User: My target is a response regulator receiver domain-containing protein from Pedobacter, possibly just one domain of it.

Target sequence: MIAEKKTNKFRLSRILAVEDDKDLAEIIQEVFDQSGYQSLILRRSEDIIDQMFDFKPDLVLLDYLLPGINGGELCGQIKRHQAFSKIPVIIYSAYPKVLTSLGDYGCDLFLPKPFDLDELAKHIETLLLKKEHSTLLH

Starting minibinder: MRKELNIKALLKMSKDALKEIIDLAEHSDVSREEAEEFKKFLEDMGELIKDLAVEVKNREEYKEEFKELKEVYNEAVEVRKEKFGKFEQ

Modelled complex:
């Protein structure tokens, strides 16, 4: 059951994700619900800045291989935007070396597929904690 | 509950990752370094599949998806031999 949601320090944090696979998106949605996050999972995006203004996420999770514009380019849009450049971004992909060869996307974490869902949850909490401390201290 | 989601996620992500790597290998010229990364990815995937076999043993609900995962894994191994064999000496 859902007792652990009440102990998550970052419950109600807002997570925007882009994942084009329906089955994986549903699994991720359920993990976020169990953790108490408010989430929006898109199947694709060409201009993520509109969604950033509408949803106001505290963290963004991006699959690299997406239809249209890849997750690296979406990350670049977020990091270049003055209002959102401090929002943590996780990119995940099957082939991390290819992404390294294509240059620096500026993400806060690159997570190779396949990954453990508990590992993802820990990374999200770590990045949200870093964001909270940076804001409070400065 | 999280264990079941984790099994479903690992089965799905592993199959998708293998398909992505196969597509990359079939539609790109890859460097020797990228071929070594592909080899390491398949070695790690083989170990993960062994772990998943234990987790899904006697679980009828996962039988078909696990079979599909193994089939795609074997395809990726064959693609590696065919496309990257020139780097093996």
């Amino acid at each position: 059951m859902i007792a652990e949601k009440k102990t998550n320090k970052f419950r109600l944090s807002r997570i925007l994700a882009v994942e084009d696979d329906k089955d994986l998106a549903e699994i991720i949605q359920e993990v976020f619900d169990q953790s108490g996050y408010q989430s929006l999972i898109l199947r694709r995006s060409e201009d993520i800045i509109d969604q950033m203004f509408d949803f106001k996420p505290d963290l963004v999770l991006l699959d690299y291989l997406l239809p249209g514009i890849n997750g690296g380019e979406l990350c670049g849009q977020i990091k270049r935007h003055q209002a959102f450049s401090k929002i943590p971004v996780i990119i995940y992909s099957a082939y991390p070396k290819v992404l390294t060869s294509l240059g620096d996307y500026g993400c806060d974490l690159f997570l190779p597929k396949p990954f453990d869902l508990d590992e993802l949850a820990k990374h999200i909490e770590t990045l949200l904690l870093k964001k909270e401390h940076s804001t409070l201290l400065h | 509950m999280r264990k079941e989601l984790n099994i479903k996620a690992l089965l799905k992500m592993s199959k998708d990752a293998l398909k992505e790597i196969i597509d990359l290998a079939e539609h790109s010229d890859v460097s020797r370094e990228e071929a070594e990364e592909f080899k390491k990815f398949l070695e790690d995937m083989g170990e993960l599949i062994k772990d998943l076999a234990v987790e899904v043993k006697n679980r009828e609900e996962y039988k078909e998806e696990f079979k599909e995962l193994k089939e795609v894994y074997n395809e990726a191994v064959e693609v590696r031999k065919e496309k990257f064999g020139k780097f093996e000496q």

How does this design sit?

Advisor: Its first helix makes most of the contacts. Binder L5 and A9 lie against target I27, M13 nestles among target L24, K113, P114 and F115, and E20 forms a salt bridge with target K113. From the second helix, binder M45 and L48 rest on target P114. All structures and binding effects here are computer predictions, not measurements.

User: Binder A9 touches target I27 and L117, while E20 pairs with target K113 beside L65 and D63. Is A9K with E20K worth synthesizing if my goal is tighter predicted binding?

Advisor: No, it is predicted to bind far worse. No reliable pose emerges, so any explanation is an inference: one lysine puts charge against a hydrophobic patch, and the other may repel target K113.

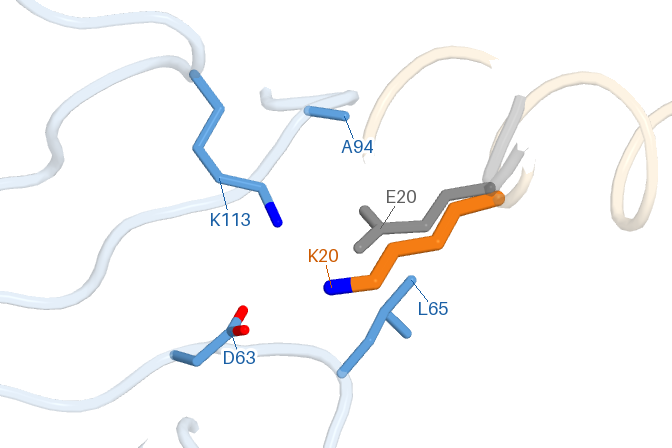
E20K overlaid on the starting pose near target D63, L65, A94 and K113, with the old side chain gray, the new orange and target residues blue. These views use one predicted model apiece and draw its polar contacts as dashes; the text follows the consensus of the predictions, so the two can differ.

User: Binder L5 rests on target I27 and E30, and L10 grazes target P114 and F115. Is L5F with L10N expected to gain or lose affinity?

Advisor: Likely to lose it. F5 adds target L117, but N10 has no lasting contact. Binder R2 loses its salt bridge to target D118, and N6 its hold on target L117. The ring may displace this end of the helix, though either replacement could be responsible.

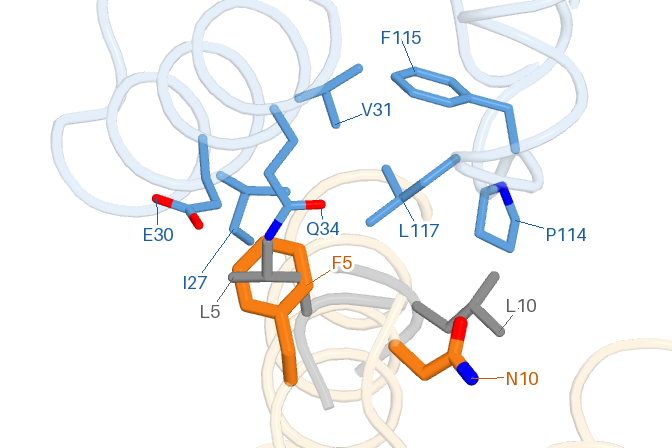
L5F and L10N near target I27, E30, P114, F115 and L117.

User: Binder A17 only brushes target A94 and K113, and E20 bridges to that lysine. Can I order A17Q with E20S without worrying about a predicted loss of binding?

Advisor: No, binding likely drops sharply. Q17 hydrogen-bonds to the backbone of target A94, but S20 makes no stable contact and binder I21 leaves A94. The new bond plausibly cannot repay the lost salt bridge and packing.

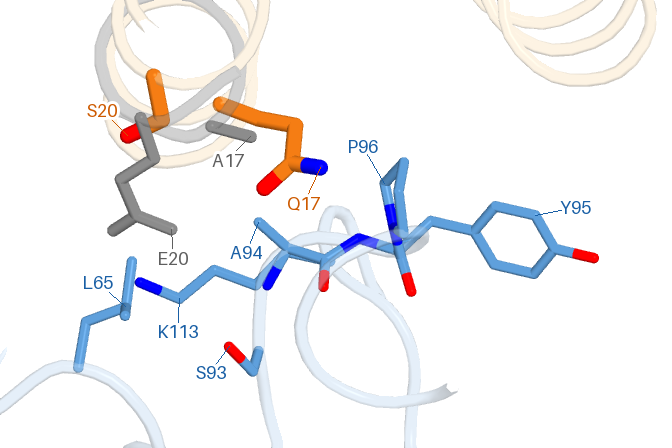
A17Q and E20S near target L65, A94, Y95 and K113.

User: Binder N6 hydrogen-bonds to target D116 and the backbone of L117, while E33 has no regular partner. Rate N6Y with E33S.

Advisor: Harmful, most likely. Y6 merely skims target L117, and S33 stays free. A short amide seems to fit these hydrogen-bond partners in a way the bulky ring cannot.

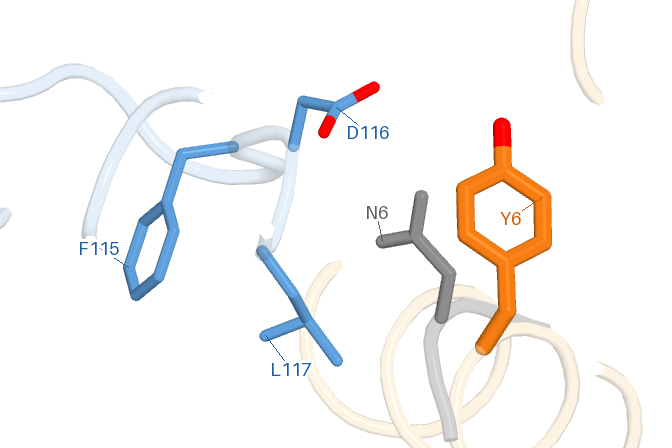
N6Y near target F115, D116 and L117.

User: Binder K8 hardly reaches target I27, and A9 sits against target I27 and L117. Is K8R with A9L worth making if I want higher predicted affinity?

Advisor: Yes, likely worth it, and it becomes the working design. R8 lies on target I27 and forms a salt bridge with E30. L9 keeps alanine's partners and adds target D116, while binder L5 gains target V31. Fuller hydrophobic packing and a charge pair beside it may both help; this step does not separate them.

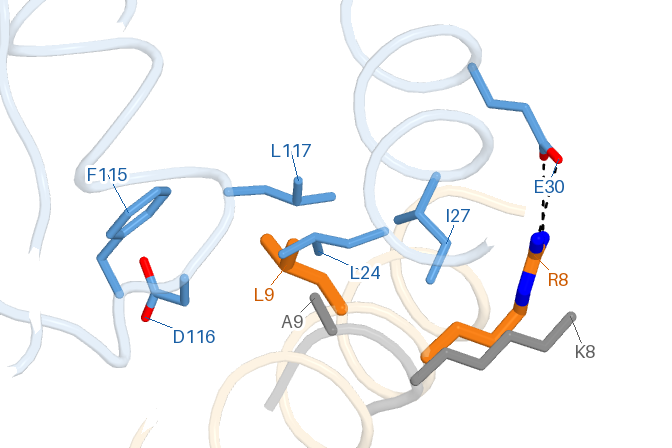
K8R and A9L near target I27, E30, D116 and L117.

User: In that working design, binder E33 is unengaged and F41 lightly touches target A94, K113 and P114. Assess whether E33R with F41Y is expected to gain or lose affinity.

Advisor: Likely neither; predicted affinity holds. R33 finds no partner. Y41 hydrogen-bonds to the backbone of target K113, but binder E37 and L48 come away from target K97 and P114. These changes may cancel, and neither replacement is kept.

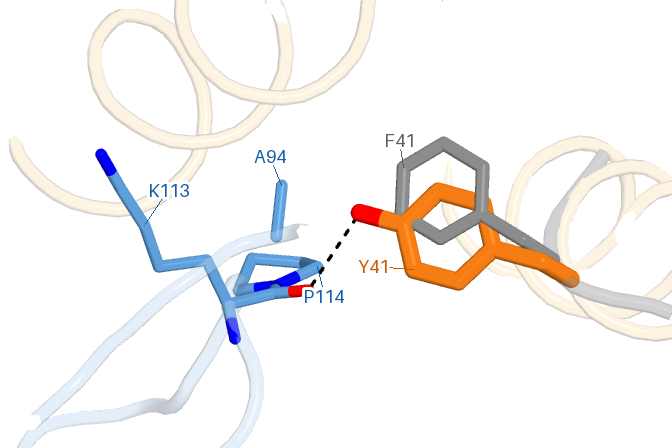
F41Y near target A94, K113 and P114.

User: Binder M13 fits among target L24, K113, P114 and F115, and the binder's own L24 meets target Y95. Can I safely order M13F with L24V?

Advisor: No, predicted binding drops. F13 keeps those partners and adds target Y92, and V24 still meets target Y95, although binder K12 loses target I27. The contacts give no clear explanation; flexible methionine may simply fit better than a rigid ring.

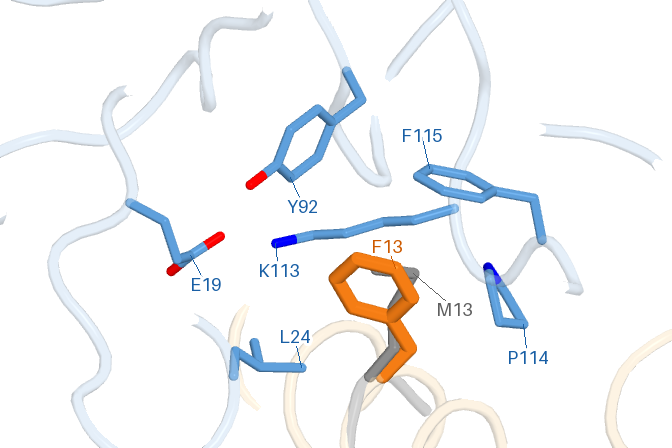
M13F near target L24, Y92, K113, P114 and F115.

User: Binder L5 now lies against target E30 and V31, and E37 against target K97. How would you rate L5F with E37K?

Advisor: Most likely harmful. F5 adds target Q34 and K37 still touches target K97, while binder K12 slips off target I27. Placing two lysines together may cost something. Both variants carrying L5F fare worse, which casts suspicion on the ring without isolating it.

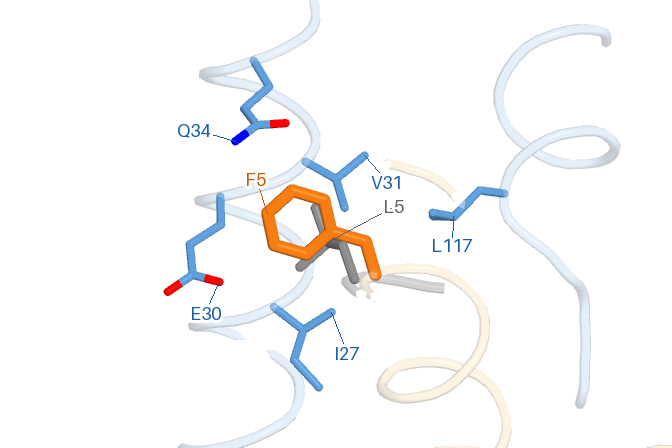
L5F near target I27, E30, V31 and Q34.

User: Binder L9 contacts target I27, D116 and L117, and binder L24 contacts target Y95. Is L9R with L24R worth synthesizing for stronger expected binding?

Advisor: No, it is predicted to bind much worse, and the complex has no dependable pose. As with lysine earlier, a charge at position 9 may be poorly tolerated between hydrophobic target residues, though R24 could contribute.

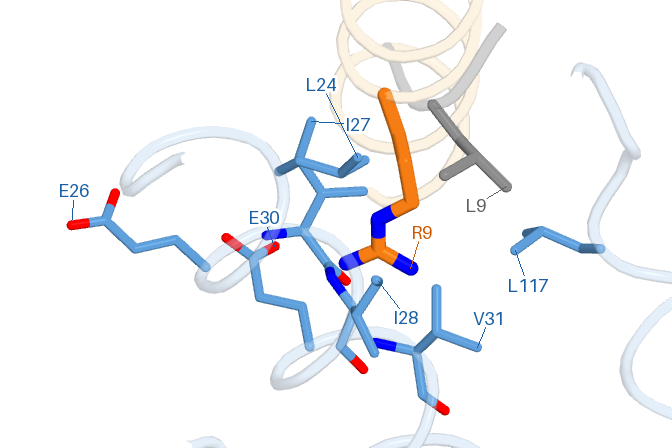
L9R overlaid on the working design's pose near target L24, I27, E30 and L117.

User: Binder E20 touches target L65 and A94, hydrogen-bonds to A94's backbone and pairs with K113. With L9 on target I27, D116 and L117, is L9I plus E20D predicted to gain or lose affinity?

Advisor: It is expected to lose affinity. I9 trades target D116 for target L24. D20 keeps the salt bridge but no longer reaches target A94. Either isoleucine's different branching or the shorter acid could explain the decline.

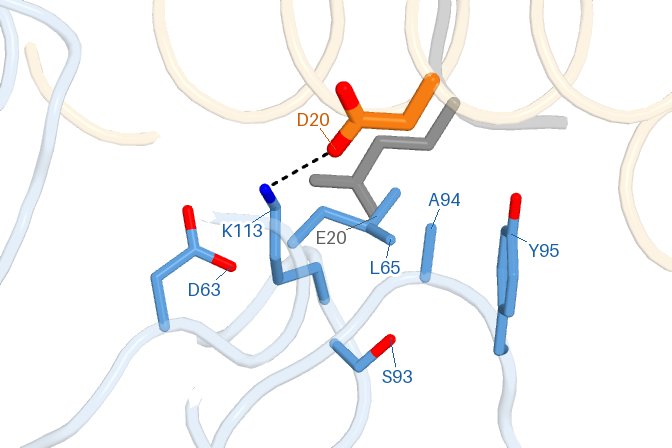
E20D near target D63, L65, A94 and K113.

User: Binder E20 has those same partners, and E33 has none. Can I order E20D with E33I without an expected loss of binding?

Advisor: Yes, predicted binding holds steady, though the working design stays as it is. D20 again keeps target K113 and gives up A94, and I33 makes no lasting contact. The shorter acid thus seems tolerable, pointing to L9I as the likelier problem in the previous step.

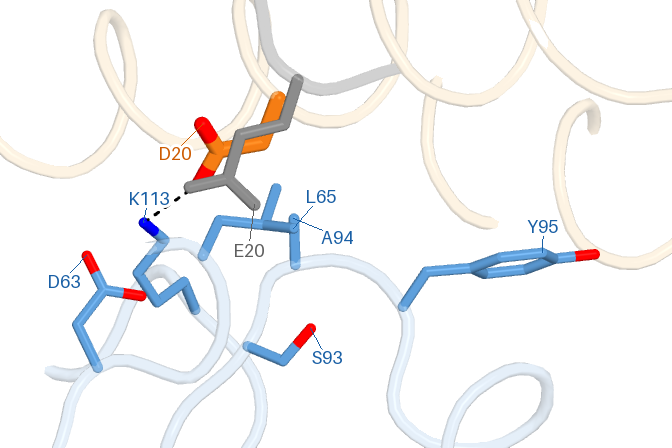
E20D near target L65, S93, A94 and K113.

User: Binder R2 touches target L117 and pairs with D118, while binder L24 leans on target Y95. Rate R2L with L24W.

Advisor: Neutral, most likely, so neither is carried forward. L2 touches target K5 instead, and W24 stays on target Y95. The salt bridge at the helix tip may be worth little, as exposed ones often are, unless tryptophan offsets its loss.

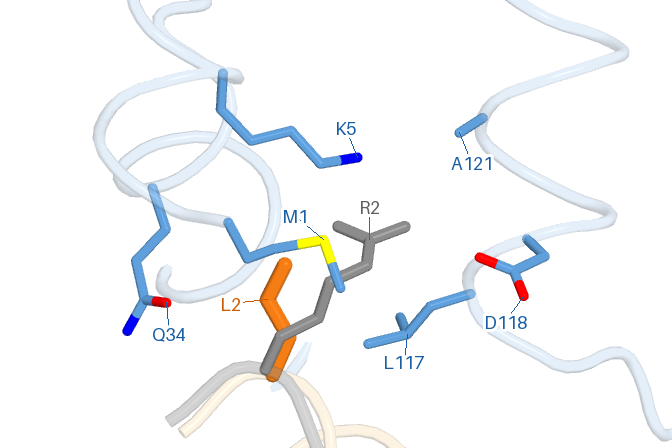
R2L near target K5, L117 and D118.

User: Binder K12 pairs with target D21 and lies along target D23, L24 and I27. Binder E34 grazes target V98. For tighter predicted binding, is K12R with E34L worth synthesizing?

Advisor: Yes, likely worth it, and both replacements join the working design. R12 forms salt bridges with both target D21 and D23 and keeps touching target L24, while L34 has no stable contact. Arginine's broad guanidinium group can span neighbouring acids, the likeliest reason, although an indirect benefit from L34 remains possible.

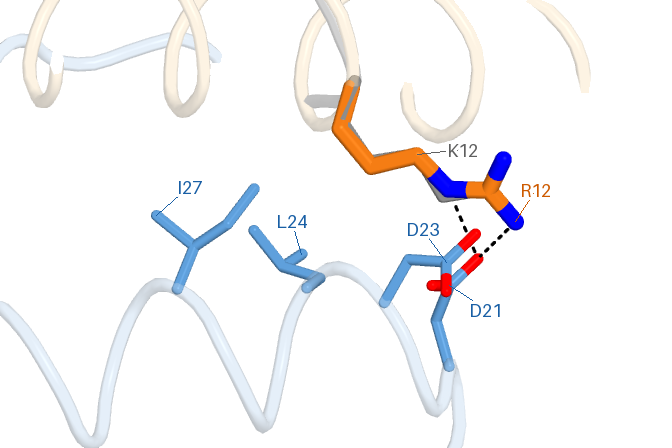
K12R near target D21, D23, L24 and I27.

User: Binder L10 now rests on target D116, and E37 on target K97. Assess whether L10A with E37M is predicted to gain or lose affinity.

Advisor: It is likely to lose a great deal. M37 touches target K97 and V98, but A10 disengages and binder L5 loses target L117. Binder D16 gains a salt bridge with target K113 while approaching the like-charged D63. Removing leucine's bulk may shift the helix, and losing an acid beside target K97 may also hurt.

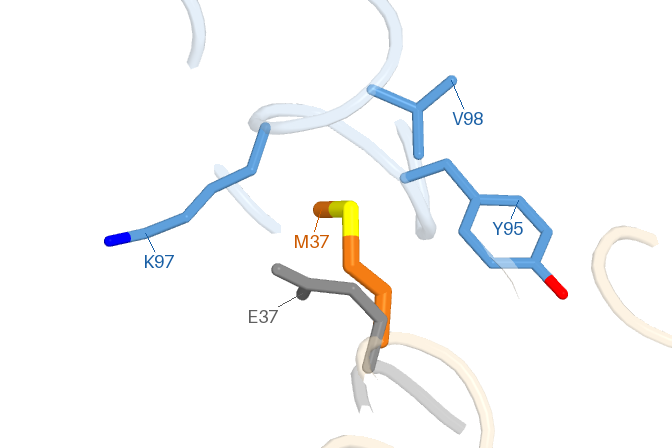
E37M near target Y95, K97 and V98.

User: Binder L9 covers target I27, D116 and L117, and M13 meets target L24 and K113 through F115. Can I order L9A with M13L without giving up predicted affinity?

Advisor: No, binding is expected to weaken. A9 retains only target L117, whereas L13 keeps all of methionine's partners. Binder L10 and R12 also lose some packing. An underfilled position 9 is the simplest reading, though L13 may share the blame.

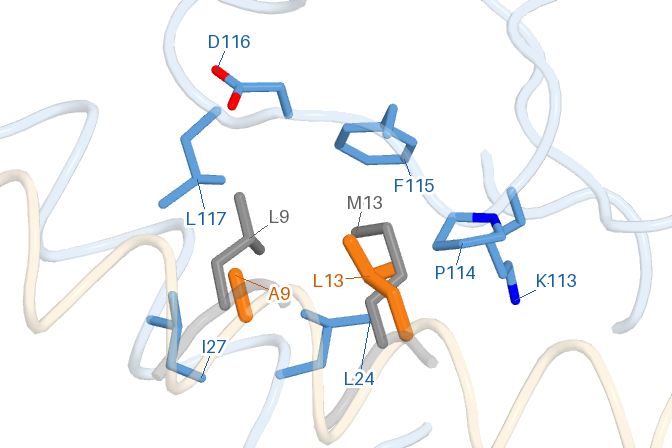
L9A and M13L near target L24, I27, P114 and L117.

User: With binder L9 on that same patch and binder L24 on target Y95, rate L9Y with L24F.

Advisor: Very harmful, most likely. Y9 adds target L24 and F115, including a hydrogen bond to F115's backbone, and F24 adds target P96 and L99. Yet binder R2 and L5 both lose target L117, and D16 again nears target D63 and K113. The larger rings may force a poorer seating despite their extra contacts.

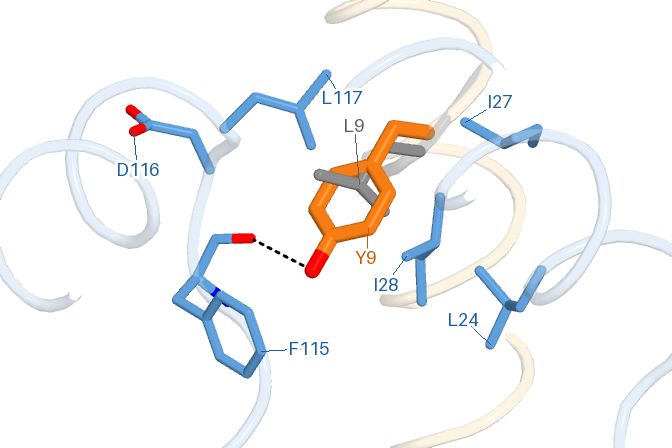
L9Y near target L24, I27, F115 and L117.

User: Neither binder K19 nor S28, in a loop, consistently touches the target. Is K19I with S28N worth making for better predicted binding?

Advisor: Probably not; predicted binding looks unchanged, and neither is kept. Both new residues also stay off the target, which presumably explains the lack of effect.

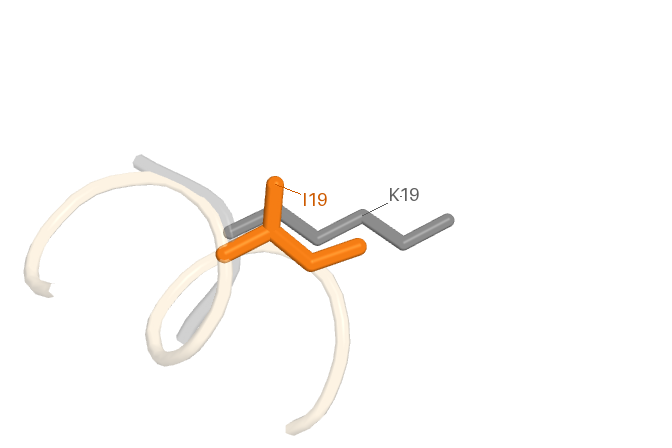
K19I, with no target residue close enough to be drawn.

User: Which design is best overall?

Advisor: The working design carrying K8R, A9L, K12R and E34L, which is predicted to bind far better than the start and has a confidently modelled interface.

Final sequence: MRKELNIRLLLRMSKDALKEIIDLAEHSDVSRELAEEFKKFLEDMGELIKDLAVEVKNREEYKEEFKELKEVYNEAVEVRKEKFGKFEQ

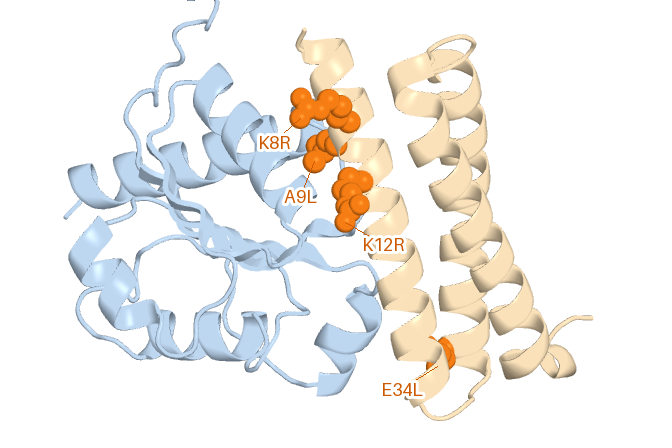
The whole final complex, target pale blue and binder pale orange, with side chains that differ from the start as orange spheres.

User: What does this target want from a binder?

Advisor: The predictions favor a helix with a snug hydrophobic centre flanked by complementary charges. At the centre, they prefer leucine at binder position 9 against target I27 and L117, and methionine at 13 against target L24 and the K113 to F115 loop, supported by leucines at 5 and 10.

Around it, they favor arginine at 8 for target E30, arginine at 12 for target D21 and D23, asparagine at 6 for the backbone of target L117, and an acid at 20 for target K113. Binder I21 and L24 cover target Y95, while M45 and L48 cover target P114 and E37 meets target K97. Positions 2, 19, 28 and 33 appear more forgiving.

Because the replacements come in pairs, individual blame is tentative. Still, the predictions argue against positive charge or a large ring at 9, aromatics at 5, 6 and 13, trimming L10, and removing the acid at 20 or 37. They favor side chains that fit without unseating their neighbours over those that merely touch more of the target.